User: The target is a DUF424 domain-containing protein from Methanomicrobiaceae.

Target sequence: MYLKIHRIPGTGGIVAVCDRDLLNRTLRHGEMEICVSETFYGTGEAGRDEVVKALKSAGNINLIGKQAVSVAIECGVLAEGAYILIDGVPHAQIYQA

Starting nanobody, numbered sequentially: QVQLQESGGGLVQAGGSLRLSCAASGRTDSINQIGWFRQAPGKEREFVATVIFLEHIKVYADFVKGRFTLSRDNAKNMVYLQMNSLKPEDTAVYYCGARVVYDYEYDPAAMDYWGQGTQVTVSS

This is the structural model for those sequences.
Amino acid sequence: MYLKIHRIPGTGGIVAVCDRDLLNRTLRHGEMEICVSETFYGTGEAGRDEVVKALKSAGNINLIGKQAVSVAIECGVLAEGAYILIDGVPHAQIYQA
Amino acid sequence: QVQLQESGGGLVQAGGSLRLSCAASGRTDSINQIGWFRQAPGKEREFVATVIFLEHIKVYADFVKGRFTLSRDNAKNMVYLQMNSLKPEDTAVYYCGARVVYDYEYDPAAMDYWGQGTQVTVSS
């Protein structure tokens, strides 16, 4: 998985996680195109433990891909079924206060 | 040039709801972000919520605590802020701001275009 942490004051930061095979792909959601961009998701590979640590410390979480969503469900930051499908790909945005 | 117009403000009792709309016109293909900001009397304008267009990423300020929901229509020219469980401290003028630079800056000083604002007043 790719992991990037965006540190923005007043937001608690953003943790972005995507599956490796999705990076730089464009997915269709209705009339919108959604880019799995390197700028947002990064090119830094991370293992499951590193991803779990990042997810538990973030105020804003953005996940795309089966593996990314599965890790978030397994570690308890995302409820089962609390994701949508974009072009058949699981996607979730989580806002932790 | 980009023009922004807010609507949907008004007077509501505490616990009530309002839906704000931001309509963008002009060179809307140049917009990379539309965000909501608010300014209470005697205070500086502060970030509320934003959507980054390319990845469709929504970011909320910590004080929102799940009470506000940002949405964007498929035409890419409208951004909505659904405000629920409103409190008297949410009383402010609400502005939408647009940024034409692709990045993740949410500071009011980074916005390139502003709407005129819409008043939200929450009575106790």

Reply: All structures and outcomes discussed here are computed, not measured.

User: In the nanobody's CDR2, E55 hydrogen-bonds to target S37 and lies against S37 and F40, while H56 touches target M32 and I34. Is E55Q+H56N expected to keep, gain or lose binding?

Reply: It is likely to lose binding. The mutant has no reliable pose, and either substitution could be responsible.

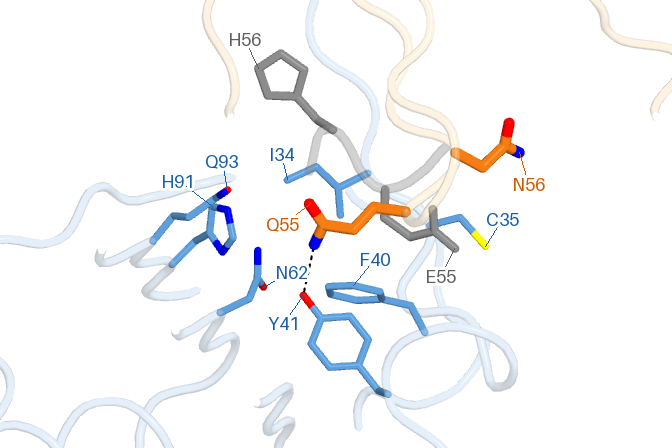
E55Q+H56N near target I34, C35 and F40, with old side chains gray, new ones orange and target residues blue. These views use one predicted model apiece and draw its polar contacts as dashes; the text follows the consensus of the predictions, so the two can differ.

User: Determine whether predicted binding rises after E55Q alone, which changes the partner of target S37.

Reply: No, it falls, again without a dependable pose. Glutamine is about the size of glutamate, so the negative charge may matter. The starting design remains the parent sequence.

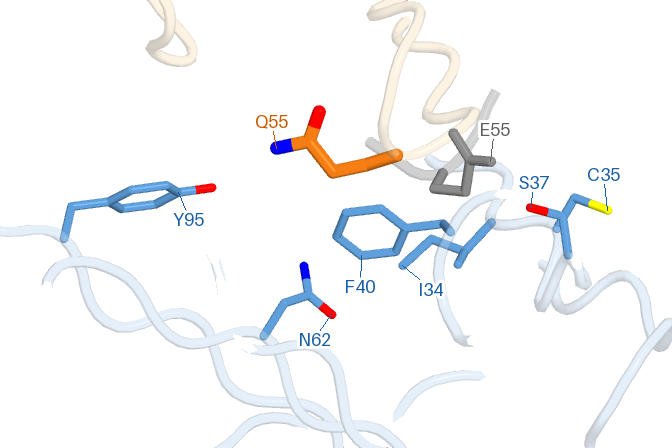
E55Q near target C35, S37 and F40.

User: Binder K58 hydrogen-bonds through its backbone to target Q93. Is binding lost with E55I+K58E?

Reply: Yes, predicted binding declines, and the placement is uncertain. Isoleucine cannot make the side-chain bond to target S37, though the charge reversal at 58 may also contribute.

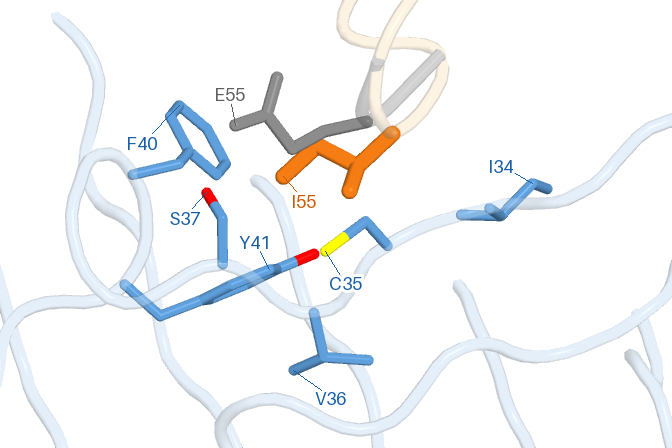
E55I near target S37 and F40, laid onto the parent's pose.

User: Binder H56 sits against target M32 and I34, and binder I57 against target F40. Tell me if H56F+I57P compromises binding.

Reply: Yes, modelled binding is compromised, with no settled pose. Phenylalanine lacks histidine's polar nitrogens and proline restricts the backbone; either might disturb CDR2.

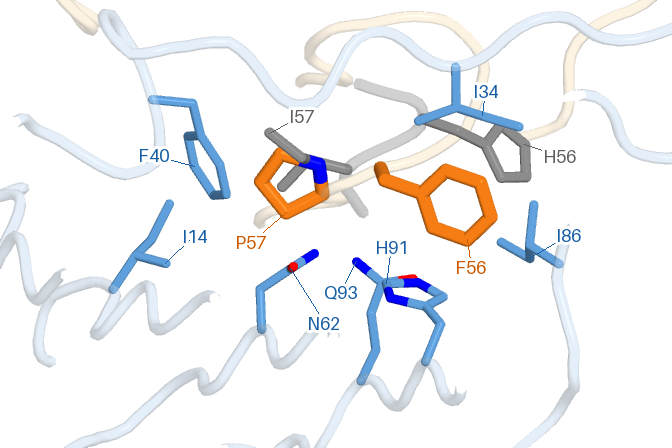
H56F+I57P near target I34, F40 and Q93.

User: Binder E55 and I57 both touch target F40. What is expected of E55F+I57L?

Reply: It is likely to lose binding, and no convincing pose emerges. A greasier surface beside F40 apparently does not compensate for removing the polar partner of S37.

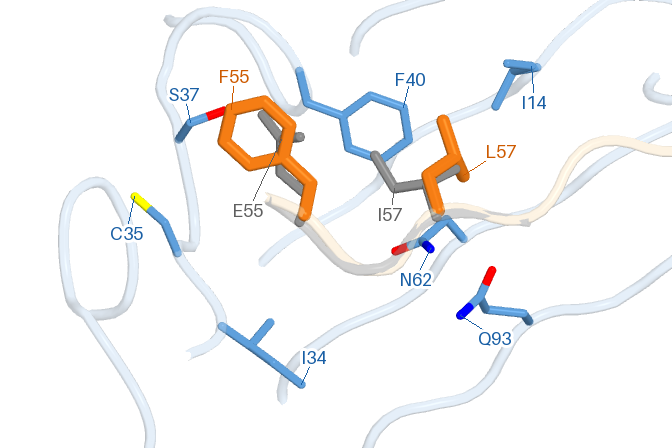
E55F+I57L near target S37 and F40, laid onto the parent's pose.

User: Does predicted binding rise after E55A+H56D, replacing the residues that meet target S37 and I34?

Reply: No, it falls, and the model cannot place the mutant reliably. Alanine cannot bond to S37, and aspartate probably suits the nonpolar M32 and I34 poorly.

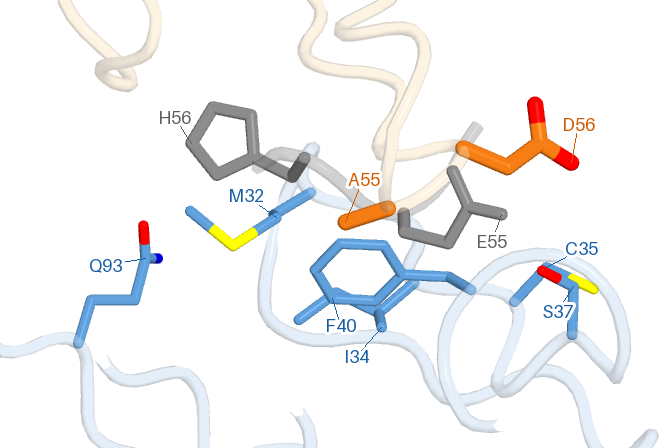
E55A+H56D near target M32, I34 and S37.

User: V101, in CDR3, has no consistent target contact. Is binding lost with E55Q+V101P?

Reply: Yes, computed binding declines, with no trustworthy pose. E55Q alone already does that, so this says little about the proline.

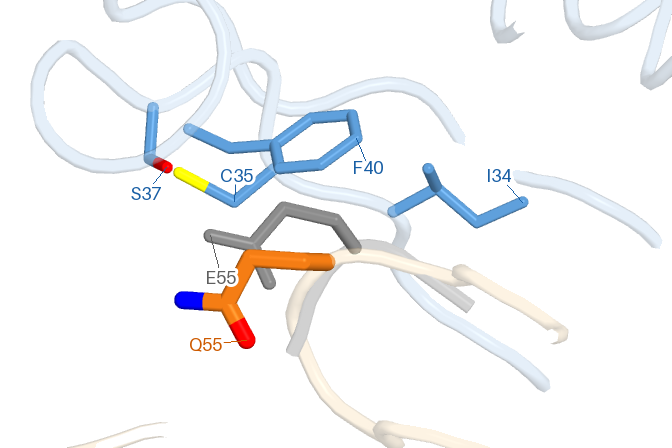
E55Q near target S37 and F40, laid onto the parent's pose.

User: Tell me if E55D+I57V, which shortens both side chains lying against target F40, compromises binding.

Reply: Yes, it is predicted to, leaving the pose unresolved. Aspartate keeps the charge but may not reach target S37; the valine's effect cannot be separated here.

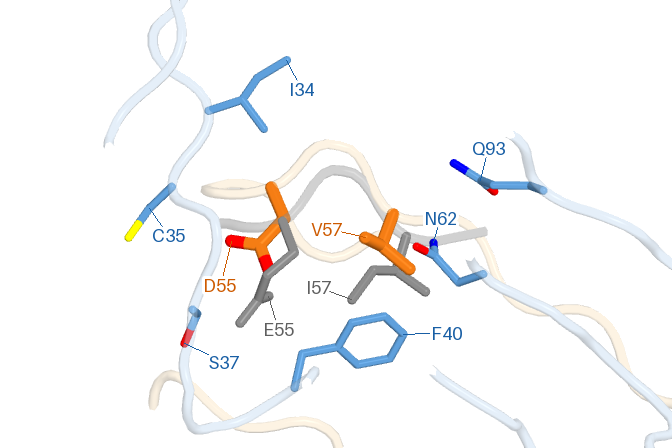
E55D+I57V near target S37, F40 and N62.

User: I would like to know how E55Y+I57F, with two aromatic rings at those positions beside target F40, is expected to fare.

Reply: It is likely to lose binding, with no clear pose. The rings may crowd the site. The parent sequence is still the starting design.

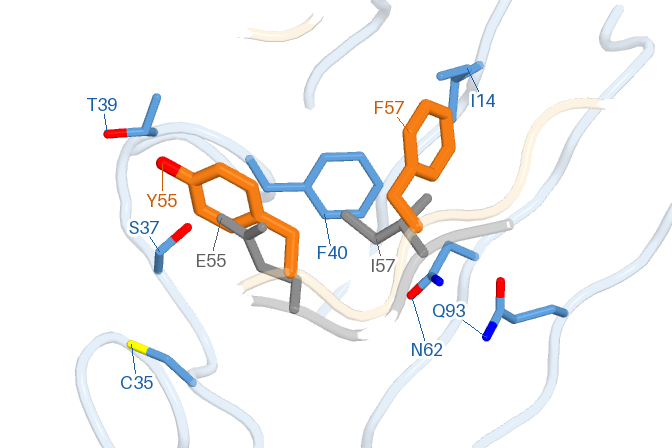
E55Y+I57F near target S37, T39 and F40, laid onto the parent's pose.

User: Binder I57 touches target F40, and Y102 in CDR3 touches target T39. Determine whether binding rises after I57V+Y102T.

Reply: Yes, predicted binding rises greatly, and this becomes the parent sequence. V57 still meets F40, while T102 only grazes T39. Binder F47 gains contact with target I8, binder I52 with F40, and binder H56 hydrogen-bonds to the backbone of target E33. Smaller side chains may let the nanobody seat better, but neither substitution can be credited alone.

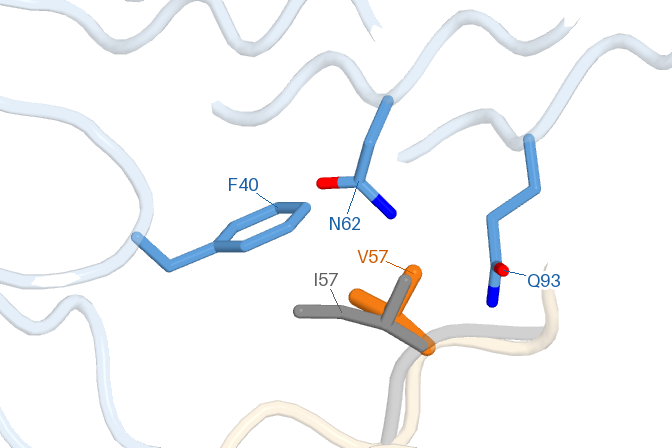
I57V near target F40, N62 and Q93.

User: The backbone of binder K58 now bonds to target Q93 and Y95. Is binding lost with K58N?

Reply: No, binding is predicted to improve, and N58 joins the parent sequence. It makes the same backbone bonds, so the contacts do not explain the gain. A shorter, uncharged side chain may simply suit this spot better.

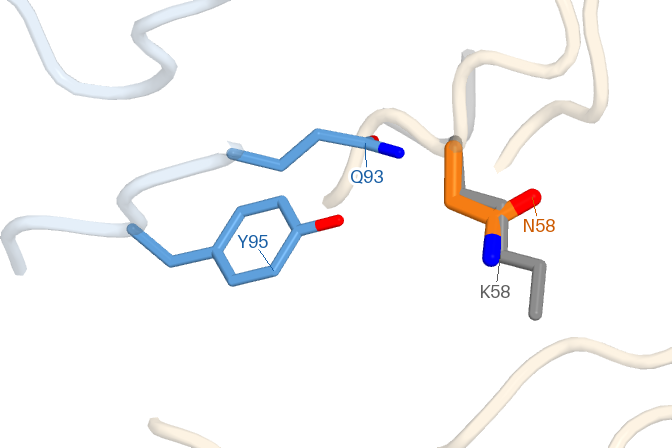
K58N near target Q93 and Y95.

User: Binder E55 still bonds to target S37 and touches F40, while binder D103 just brushes target T39. Tell me if E55Q+D103Q compromises binding.

Reply: Yes, modelled binding is severely compromised, and no reliable pose remains. Two negative charges disappear together, so their effects are confounded.

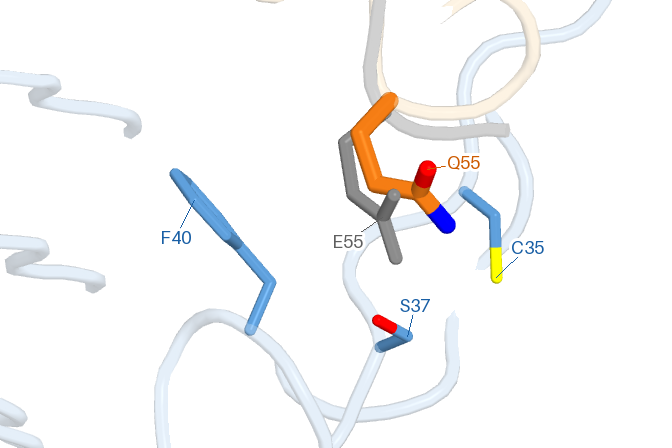
E55Q near target C35, S37 and F40.

User: Is E55Q alone, at that same contact with target S37, expected to keep, gain or lose binding in this parent sequence?

Reply: It is likely to lose a great deal, even though Q55 retains the S37 bond and the F40 contact. Binder D62 gains a backbone bond with target G10. In CDR3, Y106 trades target I14 for H6 and F40, and Y104 leaves F40. These shifts do not readily explain so large a loss; a charged carboxylate may be a better partner for the serine hydroxyl than an amide.

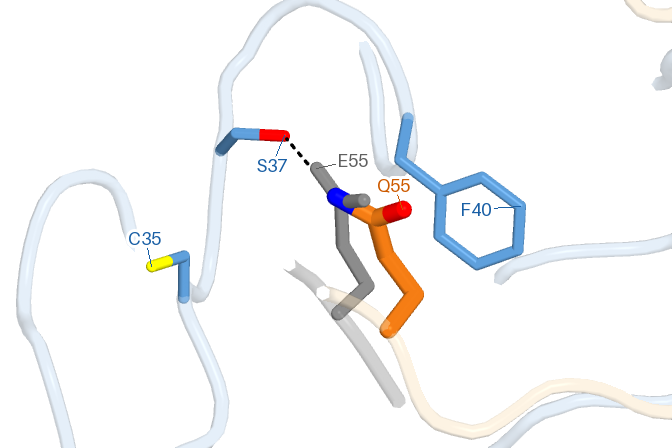
E55Q beside target C35, S37 and F40.

User: Binder V59 rests on target I14. Does predicted binding rise after E55A+V59I?

Reply: No, it falls steeply, with no credible pose. Removing the partner of target S37 could be enough to account for this, so I59 cannot be judged.

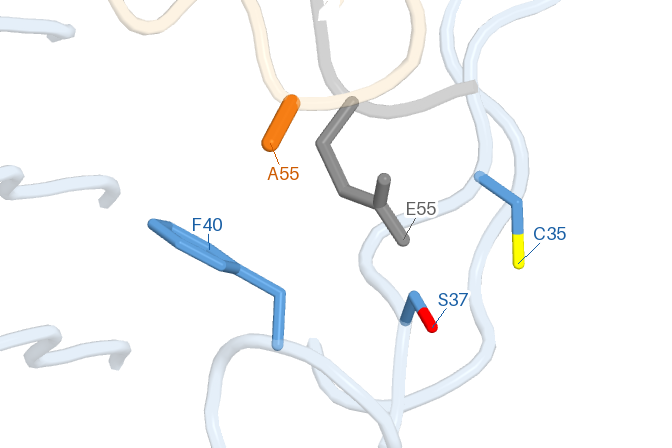
E55A near target C35, S37 and F40.

User: Binder I52 touches target F40, and binder Y104 touches both T39 and F40. Is binding lost with I52A+Y104D?

Reply: No, a gain is predicted, and both substitutions enter the parent sequence. A52 has no consistent contact, and D104 hardly reaches T39. Binder V59 now meets target T11, Y106 meets target H6, and D62 bonds backbone to backbone with target G10. Meanwhile, binder F47 and Y106 leave target I8, and Y106 also leaves I14. Less bulk around F40 may permit a better fit, though the contacts give no clear explanation and neither substitution is isolated.

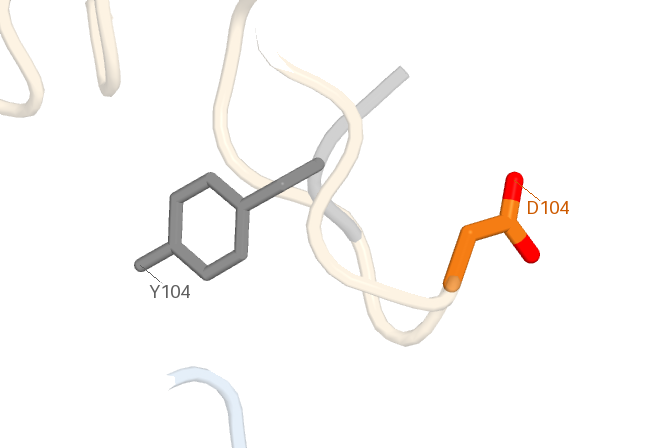
Y104D, with the old binder laid onto the new pose and no target residue close enough to draw.

User: Binder E55 bonds to target S37, and V57 lies against target F40 and N62. Tell me if E55N+V57P compromises binding.

Reply: Yes, predicted binding is badly compromised, and the pose is uncertain. Asparagine is shorter than glutamate and neutral, while proline may distort the backbone beside binder N58.

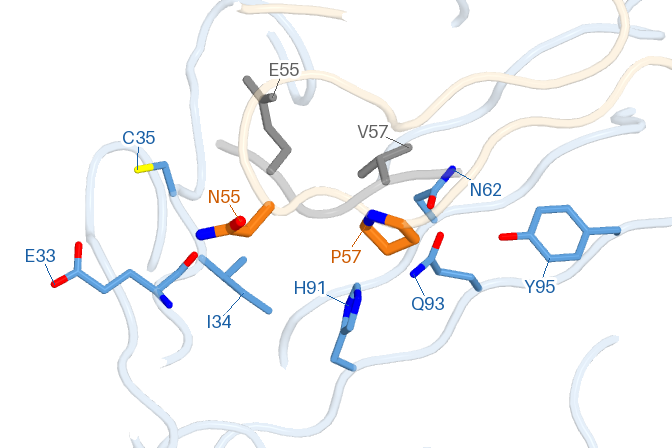
E55N+V57P near target I34, C35 and N62, laid onto the parent's pose.

User: Which design is best overall?

Reply: The one carrying I52A+I57V+K58N+Y102T+Y104D, which is predicted to bind far better than the start, with a confidently modelled interface.

Final sequence: QVQLQESGGGLVQAGGSLRLSCAASGRTDSINQIGWFRQAPGKEREFVATVAFLEHVNVYADFVKGRFTLSRDNAKNMVYLQMNSLKPEDTAVYYCGARVVTDDEYDPAAMDYWGQGTQVTVSS

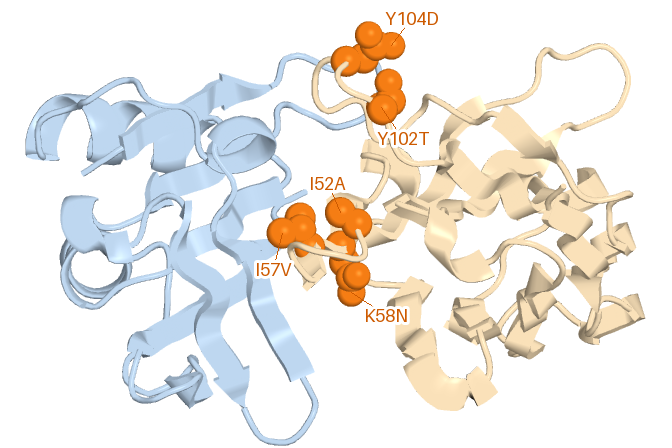
The final complex, with the target pale blue, the binder pale orange and side chains that differ from the start as orange spheres.

User: What does this target want from a binder?

Reply: The predictions favor an interface centered on CDR2, with glutamate at 55 bonding to target S37 and lying against F40. Both its charge and its length seem to matter. Histidine at 56 covers target M32 and I34 and bonds to the E33 backbone. Small nonpolar side chains follow, with V57 against target F40 and N62, and V59 against T11, I14 and N60. Position 58 fares better as asparagine than as lysine.

Backbone hydrogen bonds run along the interface, from binder L54 to target C35, H56 to Q93, N58 to Q93 and Y95, Y60 to N60, and D62 to G10. Around them, binder F47 touches target T11, Y106 covers H6 and F40, and P108 meets I8 and I14, although these positions go untested.

The models also favor smaller residues at binder 52, 102 and 104, on evidence from paired substitutions only. Above all, they argue against replacing E55. Replacing H56, or putting proline or an aromatic ring at 57, also looks unfavorable, though always in combination with another change.